# Reading the interface between a minibinder and a DUF3606 protein

The surface covered by this binder is mostly one helix of its target, a DUF3606 domain-containing protein from Pseudomonadota. Small alanines lie along that helix among polar and positively charged side chains, and an acidic loop leads into it.

Target sequence: MSKLKTEEREDLSKSKFALPEERKYPVEDKAHARNAKARAAQQEKAGNLSPADKKKVEAKADKVLDRS

Starting minibinder, 91 residues: SILNLKEPDIMEGLQILLNIVSSAARRYPDSKIDTAKRILEKIMREGEVAISEAKILVSLLKKVRAKYLPDDEEFKEGIETLEAVIEKAEQ

The predicted pose of the binder on its target:
């Protein structure tokens, strides 16, 4: 019972992040979504973020930006 | 009014802009680059900026990007972040 409810809460809090497992790259509004794309590009260039994870960040950010 | 920019994720994005502008300042003699750099450094120290000064910064950054770094997507996204922050504050 409590395990399931905890997982539901974790899923809800993770939804504001482009990489939910790491709770990184908030994308909760347009400013955060654009900021996340800049940060992800910088982190990939620095060797700290995989190209696959950069694409995940871009996809999640673009979803927020397209909602406007 | 004053923009509060102390949120860690936003401050990290502003650091990206400062790194780009600082690199451009080393490569290109241009007072617009130097002015943009000084405004960004002040923001990084204080965590806040007047909306009027943030608009001046956006204007300078757009000119610097258009002239020296028109294909830099990091720079574009950073500028647009500032615009979105300003727009939200003016609602």
């Amino acid at each position: 019972m409590s395990k399931l409810k905890t997982e539901e809460r974790e899923d809800l809090s993770k939804s504001k992040f482009a990489l939910p497992e790491e709770r990184k790259y908030p994308v909760e509004d347009k400013a955060h979504a654009r900021n996340a794309k800049a940060r992800a590009a910088q982190q990939e260039k620095a060797g700290n973020l995989s190209p696959a994870d950069k694409k995940k960040v871009e996809a999640k950010a673009d979803k927020v930006l397209d909602r406007s | 009014s004053i923009l509060n920019l102390k949120e860690p994720d936003i401050m990290e994005g502003l650091q990206i802009l400062l790194n780009i502008v600082s690199s451009a300042a080393r490569r290109y003699p241009d007072s617009k680059i130097d002015t943009a750099k000084r405004i960004l450094e002040k923001i990084m120290r204080e965590g806040e900026v007047a909306i009027s000064e943030a608009k001046i910064l956006v204007s300078l950054l757009k000119k610097v990007r258009a002239k020296y770094l028109p294909d830099d997507e990091e720079f574009k996204e950073g500028i647009e972040t500032l615009e979105a922050v300003i727009e939200k504050a003016e609602q």

The binder met this surface with its first and fourth helices and the loop preceding helix 1. All structures here were computed, and every effect on binding is a judgment drawn from a modelled interface, not a measurement. Each design added one mutation to the running best, which at first was the starting sequence.

## 1. I16T

In binder helix 1, I16 rested against the target's R39 and Q42. Replacing it with threonine was predicted to weaken binding, so isoleucine stayed. The variant could not be placed reliably on the target, but a shorter, more polar side chain probably covers the stems of these long residues less well.

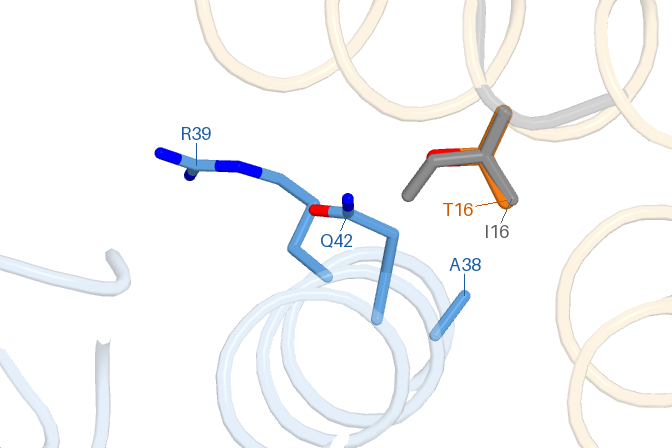
I16T laid onto the earlier pose, with the old side chain in gray, the new one in orange, and target residues A38, R39 and Q42 in blue. The close-ups each come from a single predicted structure, whose polar contacts are dashed; the description keeps to bonds found in a majority of the models.

## 2. E77K

E77, in binder helix 4, formed salt bridges with the target's R34 and K37 and lay against K37 and A38. Predicted affinity was lower with lysine, and the mutation was dropped. No dependable model of the complex emerged, though repulsion from the two positive target residues is a plausible cause.

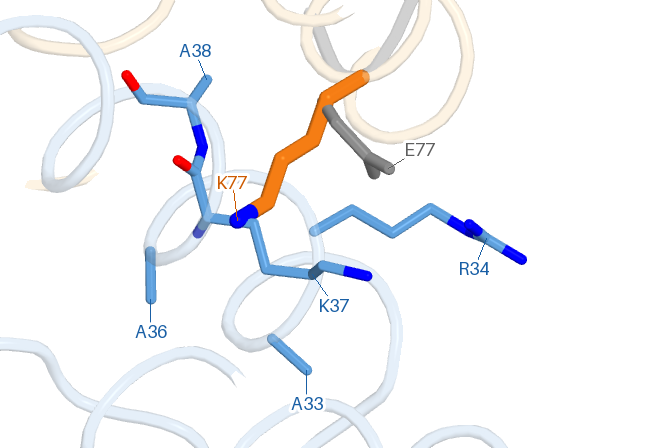
E77K superimposed on the earlier pose, near target residues R34, K37 and A38.

## 3. K88A

Near the end of helix 4, the binder's K88 paired with D29 in the target's acidic loop. The alanine design was a poorer predicted binder and was set aside. Its position on the target was uncertain, but alanine cannot form a salt bridge, which may account for the loss.

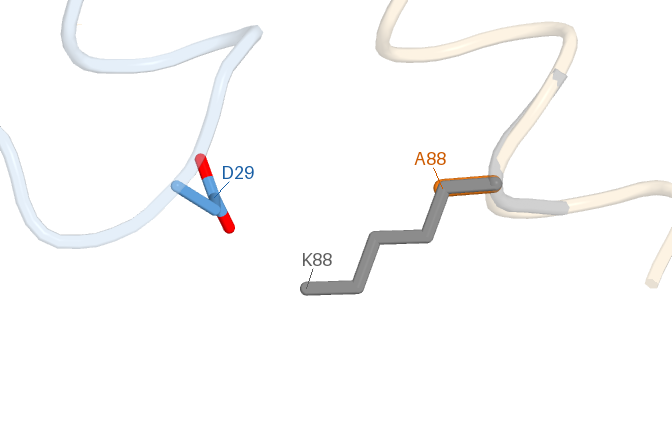
K88A overlaid on the earlier pose beside target residue D29.

## 4. E74I

The binder's E74, in helix 4, touched the target's A41 and Q42 and hydrogen bonded to the Q42 backbone. Isoleucine was predicted to strengthen binding greatly, and this design became the running best. I74 kept both neighbors without the hydrogen bond. The likely benefit was removing a charge from a snug contact, since taking water away from a carboxylate is costly.

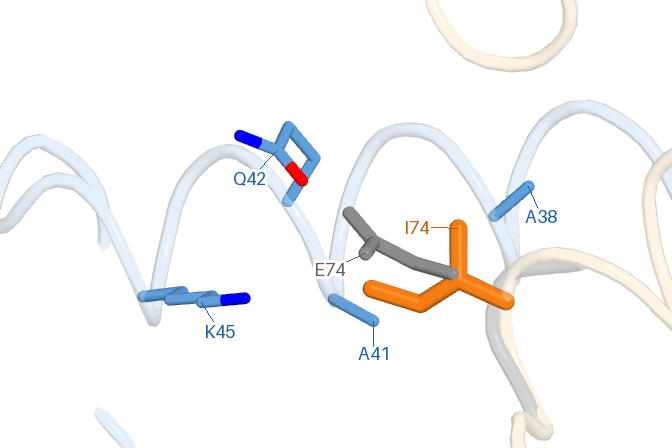
E74I with target residues A38, A41, Q42 and K45.

## 5. E7D

From the loop before binder helix 1, E7 leaned on the target's H32 and hydrogen bonded to it. Shortening it to aspartate left predicted affinity about the same, and E7 was retained. D7 preserved the hydrogen bond while the binder's I10 came against H32, perhaps making up for the packing that the shorter side chain gave up.

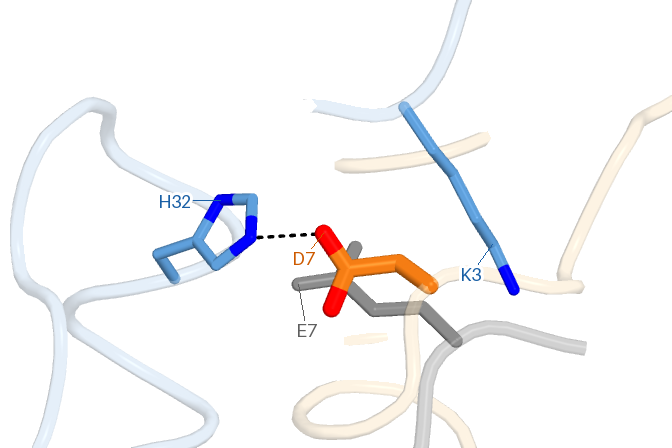
E7D with target residues K3 and H32.

## 6. T81V

T81, in binder helix 4, sat against the target's N35 and hydrogen bonded to its backbone. With valine, the design was expected to be a weaker binder and was not kept. V81 touched R34 and N35, but the hydrogen bond disappeared, as did the salt bridge from binder E77 to target R34. Because valine is close to threonine in shape, the missing hydroxyl is the probable cause.

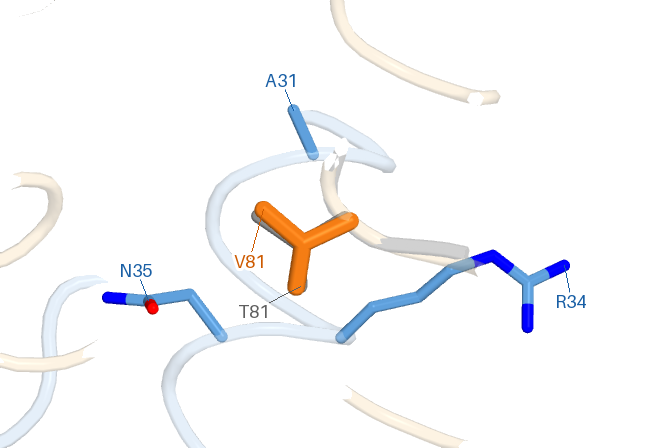
T81V beside target residues A31, R34 and N35.

## 7. E77Y

The binder's E77 still bridged to the target's R34 and K37 and contacted A38. Tyrosine gave a higher predicted affinity and joined I74 in the running best. Y77 lay against K37 and A38 without either salt bridge, while binder E73 gained one with target K54. A broad ring covering the alanine and the lysine's hydrocarbon stem may be worth more than exposed charge pairs.

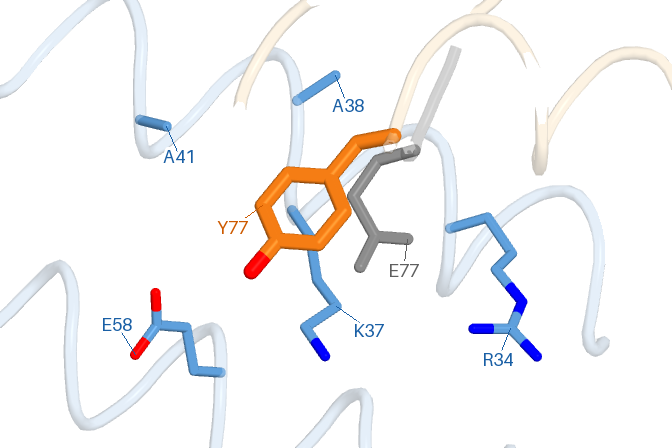
E77Y among target residues R34, K37, A38 and A41.

## 8. I74L

Binder residue I74, in contact with the target's A41 and Q42, was exchanged for its isomer leucine. Predicted affinity fell sharply, and isoleucine remained. L74 touched A38 in place of those two residues, and the bridge from binder E73 to target K54 was lost. Leucine branches one carbon farther from the backbone, which apparently directed its bulk to a less useful spot.

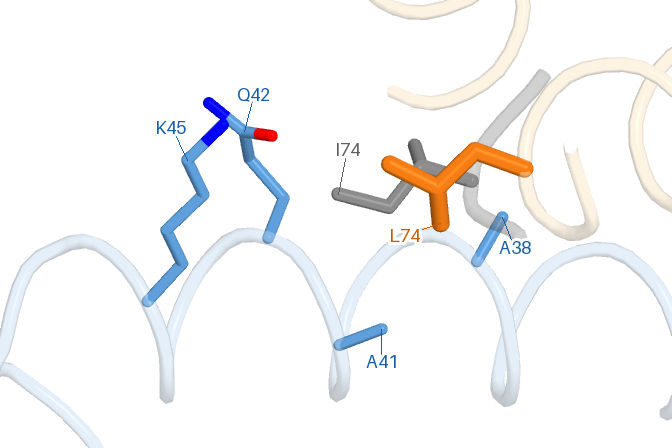
I74L with target residues A38, A41, Q42 and K45.

## 9. K88R

The binder's K88, the salt-bridge partner of target D29, was changed to arginine. The result was a better predicted binder, and R88 was carried forward with I74 and Y77. The bridge persisted, and binder residues E7, D9 and I10 each gained contact with target H32. Arginine's broad charged group may meet D29 in a geometry that also settles this neighboring patch.

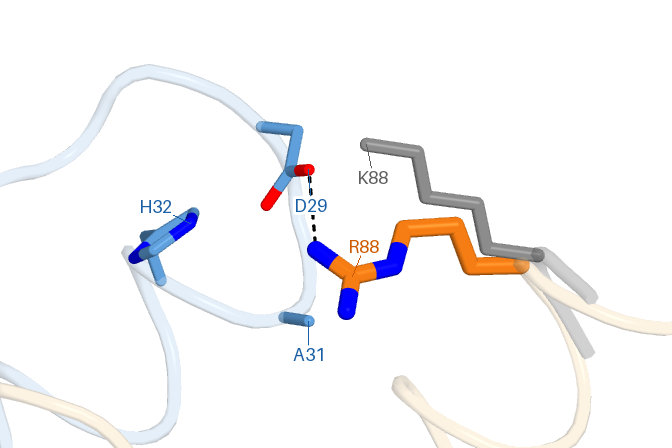
K88R near target residues D29, A31 and H32.

## 10. E80W

In binder helix 4, E80 ran alongside the target's R34 and formed a salt bridge with it. Tryptophan was predicted to weaken binding severely and was rejected. W80 still touched R34, with a hydrogen bond involving backbone, but binder E73 and Y77 lost the contacts they had by then with target A41. The bulky ring may have disturbed the seating of the helix.

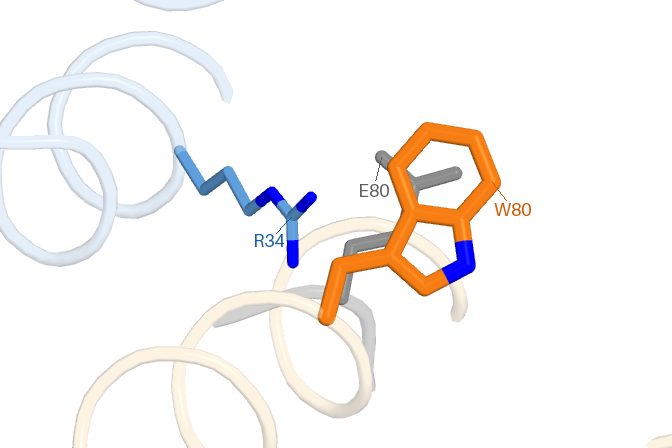
E80W beside target residue R34.

## 11. D9Q

D9, in binder helix 1, touched the target's P26 and R39 and hydrogen bonded to H32 and N35. The glutamine design had a lower predicted affinity, leaving the running best unchanged. Q9 kept the P26 contact and a backbone hydrogen bond with N35 and added a hydrogen bond to R39, but binder E7 lost hold of H32. The longer side chain seems to have fitted at its neighbor's expense.

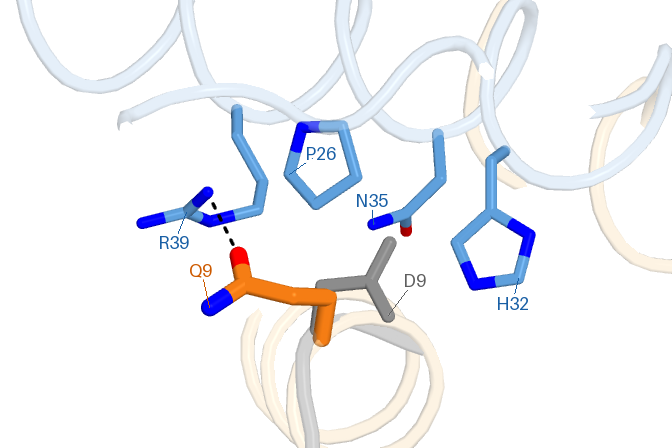
D9Q among target residues P26, H32, N35 and R39.

## 12. R88D

Aspartate reversed the charge of binder R88, which had paired with target D29. This design was expected to bind more weakly, so arginine stayed. D88 put a negative charge close to D29, presumably turning attraction into repulsion, and binder D9 and I10 lost their contacts with target H32.

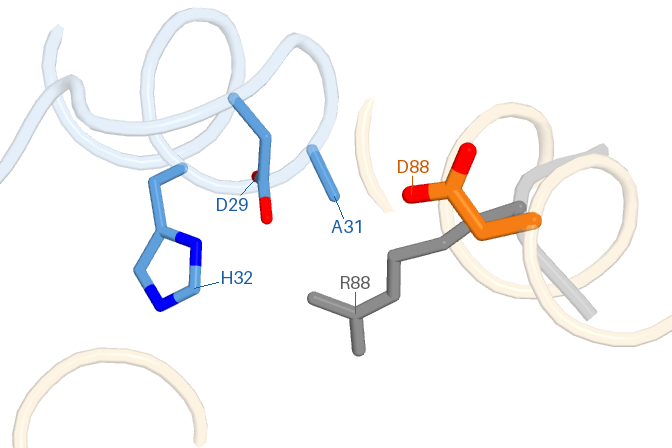
R88D near target residues D29, A31 and H32.

## 13. Y77E

The binder's Y77, now spanning the target's K37, A38 and A41, was returned to glutamate. Predicted affinity was far lower, and tyrosine was kept. E77 recovered its salt bridges with R34 and K37, yet neither it nor binder E73 touched A41. This supports the inference that covering the surface matters more here than pairing charges.

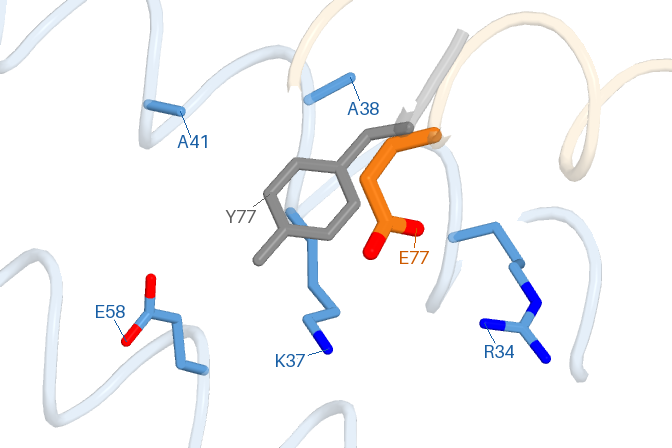
Y77E with target residues R34, K37, A38 and A41.

## 14. Y77V

Valine next replaced the binder's Y77 ring over target residues K37, A38 and A41. The mutation was predicted to weaken binding and was not adopted. V77 reached only A38, and binder E73 parted from target A41 and K54. Nonpolar character alone appears insufficient without the reach of a larger side chain.

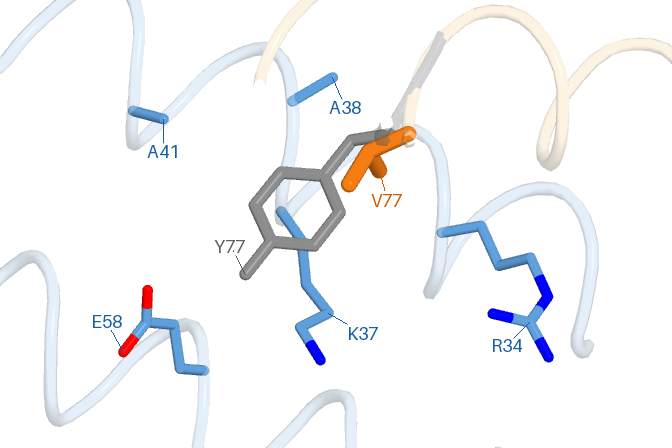
Y77V with target residues R34, K37, A38 and A41.

## 15. R88Y

Binder R88, with its salt bridge to target D29, was mutated to tyrosine. This made a much poorer predicted binder, and the running best stood. Y88 only grazed D29, while binder D9 and I10 again lost contact with target H32. A rigid, neutral ring probably cannot replace a flexible cation here, though the contacts do not explain why it cost more than aspartate.

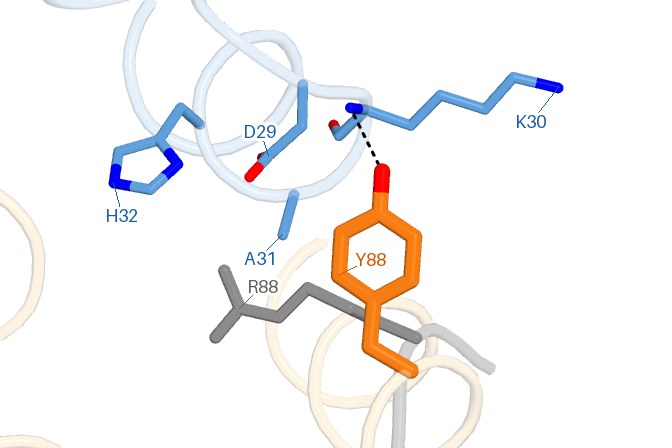
R88Y beside target residues D29, K30, A31 and H32.

## 16. E80Q

Glutamine removed the charge with which binder E80 had bridged to target R34. Predicted binding was essentially unchanged, and E80 stayed. Q80 still lay along R34 and made a hydrogen bond to it, suggesting that a polar side chain of this size serves with or without a charge.

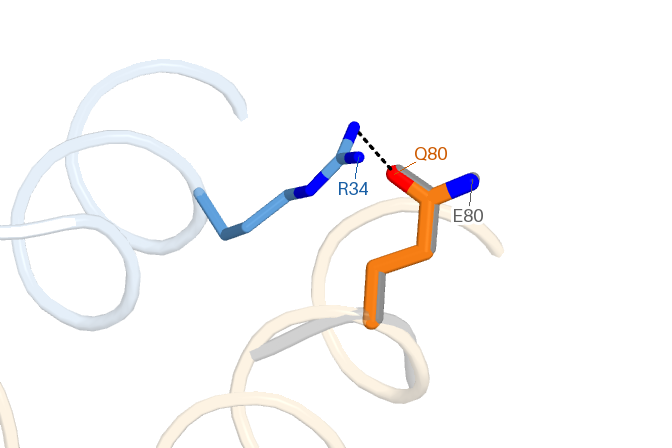
E80Q beside target residue R34.

## 17. I74Q

The binder's I74, against the target's A41 and Q42, was changed to glutamine. The design was expected to bind about as well as the running best and did not replace it. Q74 maintained both contacts. Taken with glutamate and leucine, this suggests that the position favors an uncharged side chain that reaches A41 and Q42, whether polar or not.

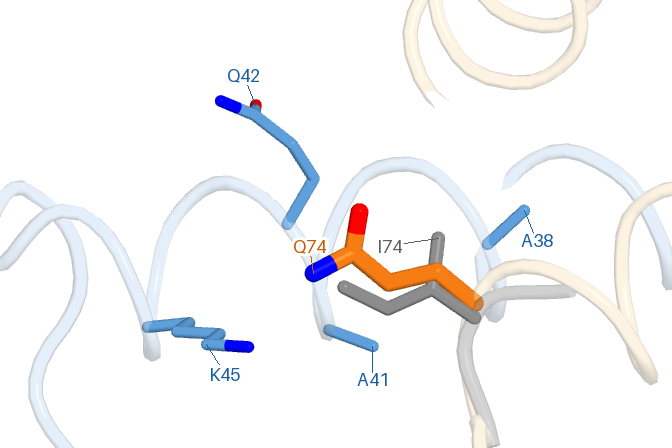
I74Q with target residues A38, A41, Q42 and K45.

## 18. T81H

In the running best, binder T81 touched target N35 and hydrogen bonded to the backbone of R34 and N35. Histidine lowered predicted affinity greatly and was discarded. The complex could not be modelled with confidence, so its contacts are unknown. The ring may simply be too large for a site so near the target's backbone.

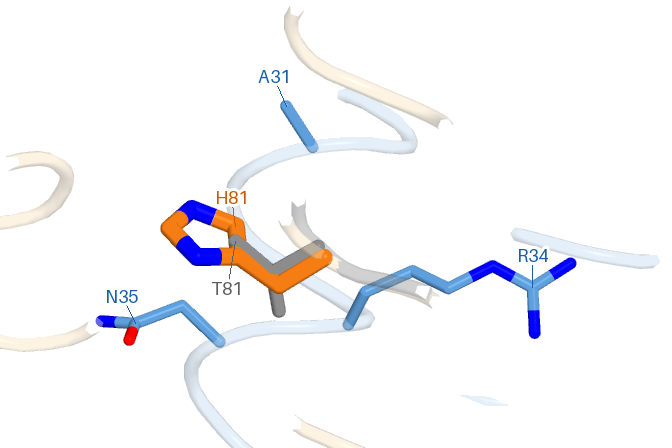
T81H placed on the earlier pose, with target residues A31, R34 and N35.

## 19. D9S

Serine replaced binder D9, which contacted the target's P26, H32, N35 and R39. Predicted affinity was about level, and aspartate was retained. S9 kept only the P26 contact and the backbone hydrogen bond with N35. Given the glutamine result, compactness seems more important at this position than charge.

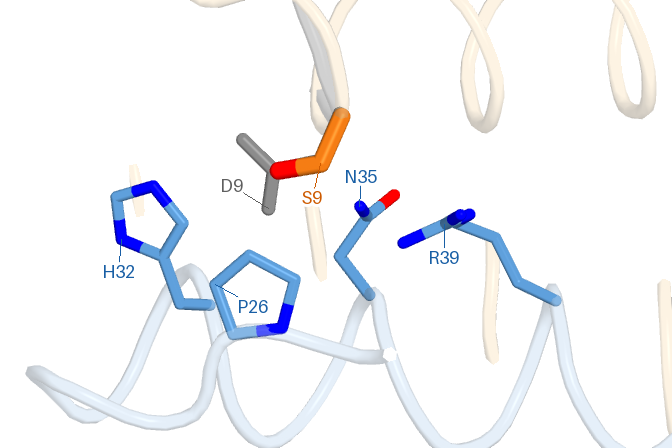
D9S among target residues P26, H32, N35 and R39.

## The final design and what the target favors

The best design overall was E74I/E77Y/K88R. Its interface was modelled with confidence, and it was expected to be a far stronger binder than the starting design.

Final sequence: SILNLKEPDIMEGLQILLNIVSSAARRYPDSKIDTAKRILEKIMREGEVAISEAKILVSLLKKVRAKYLPDDEIFKYGIETLEAVIERAEQ

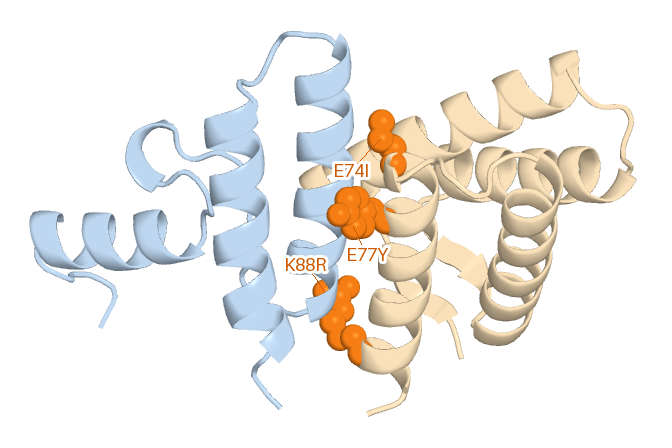
The final complex, with the target in pale blue, the binder in pale orange and the side chains of E74I/E77Y/K88R as orange spheres.

The predictions favor a binder whose helix 4 fits closely along the target helix. They call for an uncharged residue at binder position 74 that meets target A41 and Q42, either isoleucine or glutamine, and tyrosine at 77 to cover target K37, A38 and A41. Glutamate or glutamine suits position 80 beside target R34, threonine at 81 offers a small hydroxyl-bearing side chain to the target backbone, and arginine at 88 is the preferred partner for target D29. Earlier in the binder, they favor isoleucine at 16 and a compact aspartate or serine at 9, while either acidic residue serves at 7.

The predictions disfavor rings at binder positions 80, 81 and 88, loss of the hydroxyl at 81 or the positive charge at 88, glutamate or leucine at 74, and a charged or small residue at 77. Although the target helix carries several positive charges, side chains that matched its shape were predicted to do as well as or better than the acidic ones at 74, 77 and 80.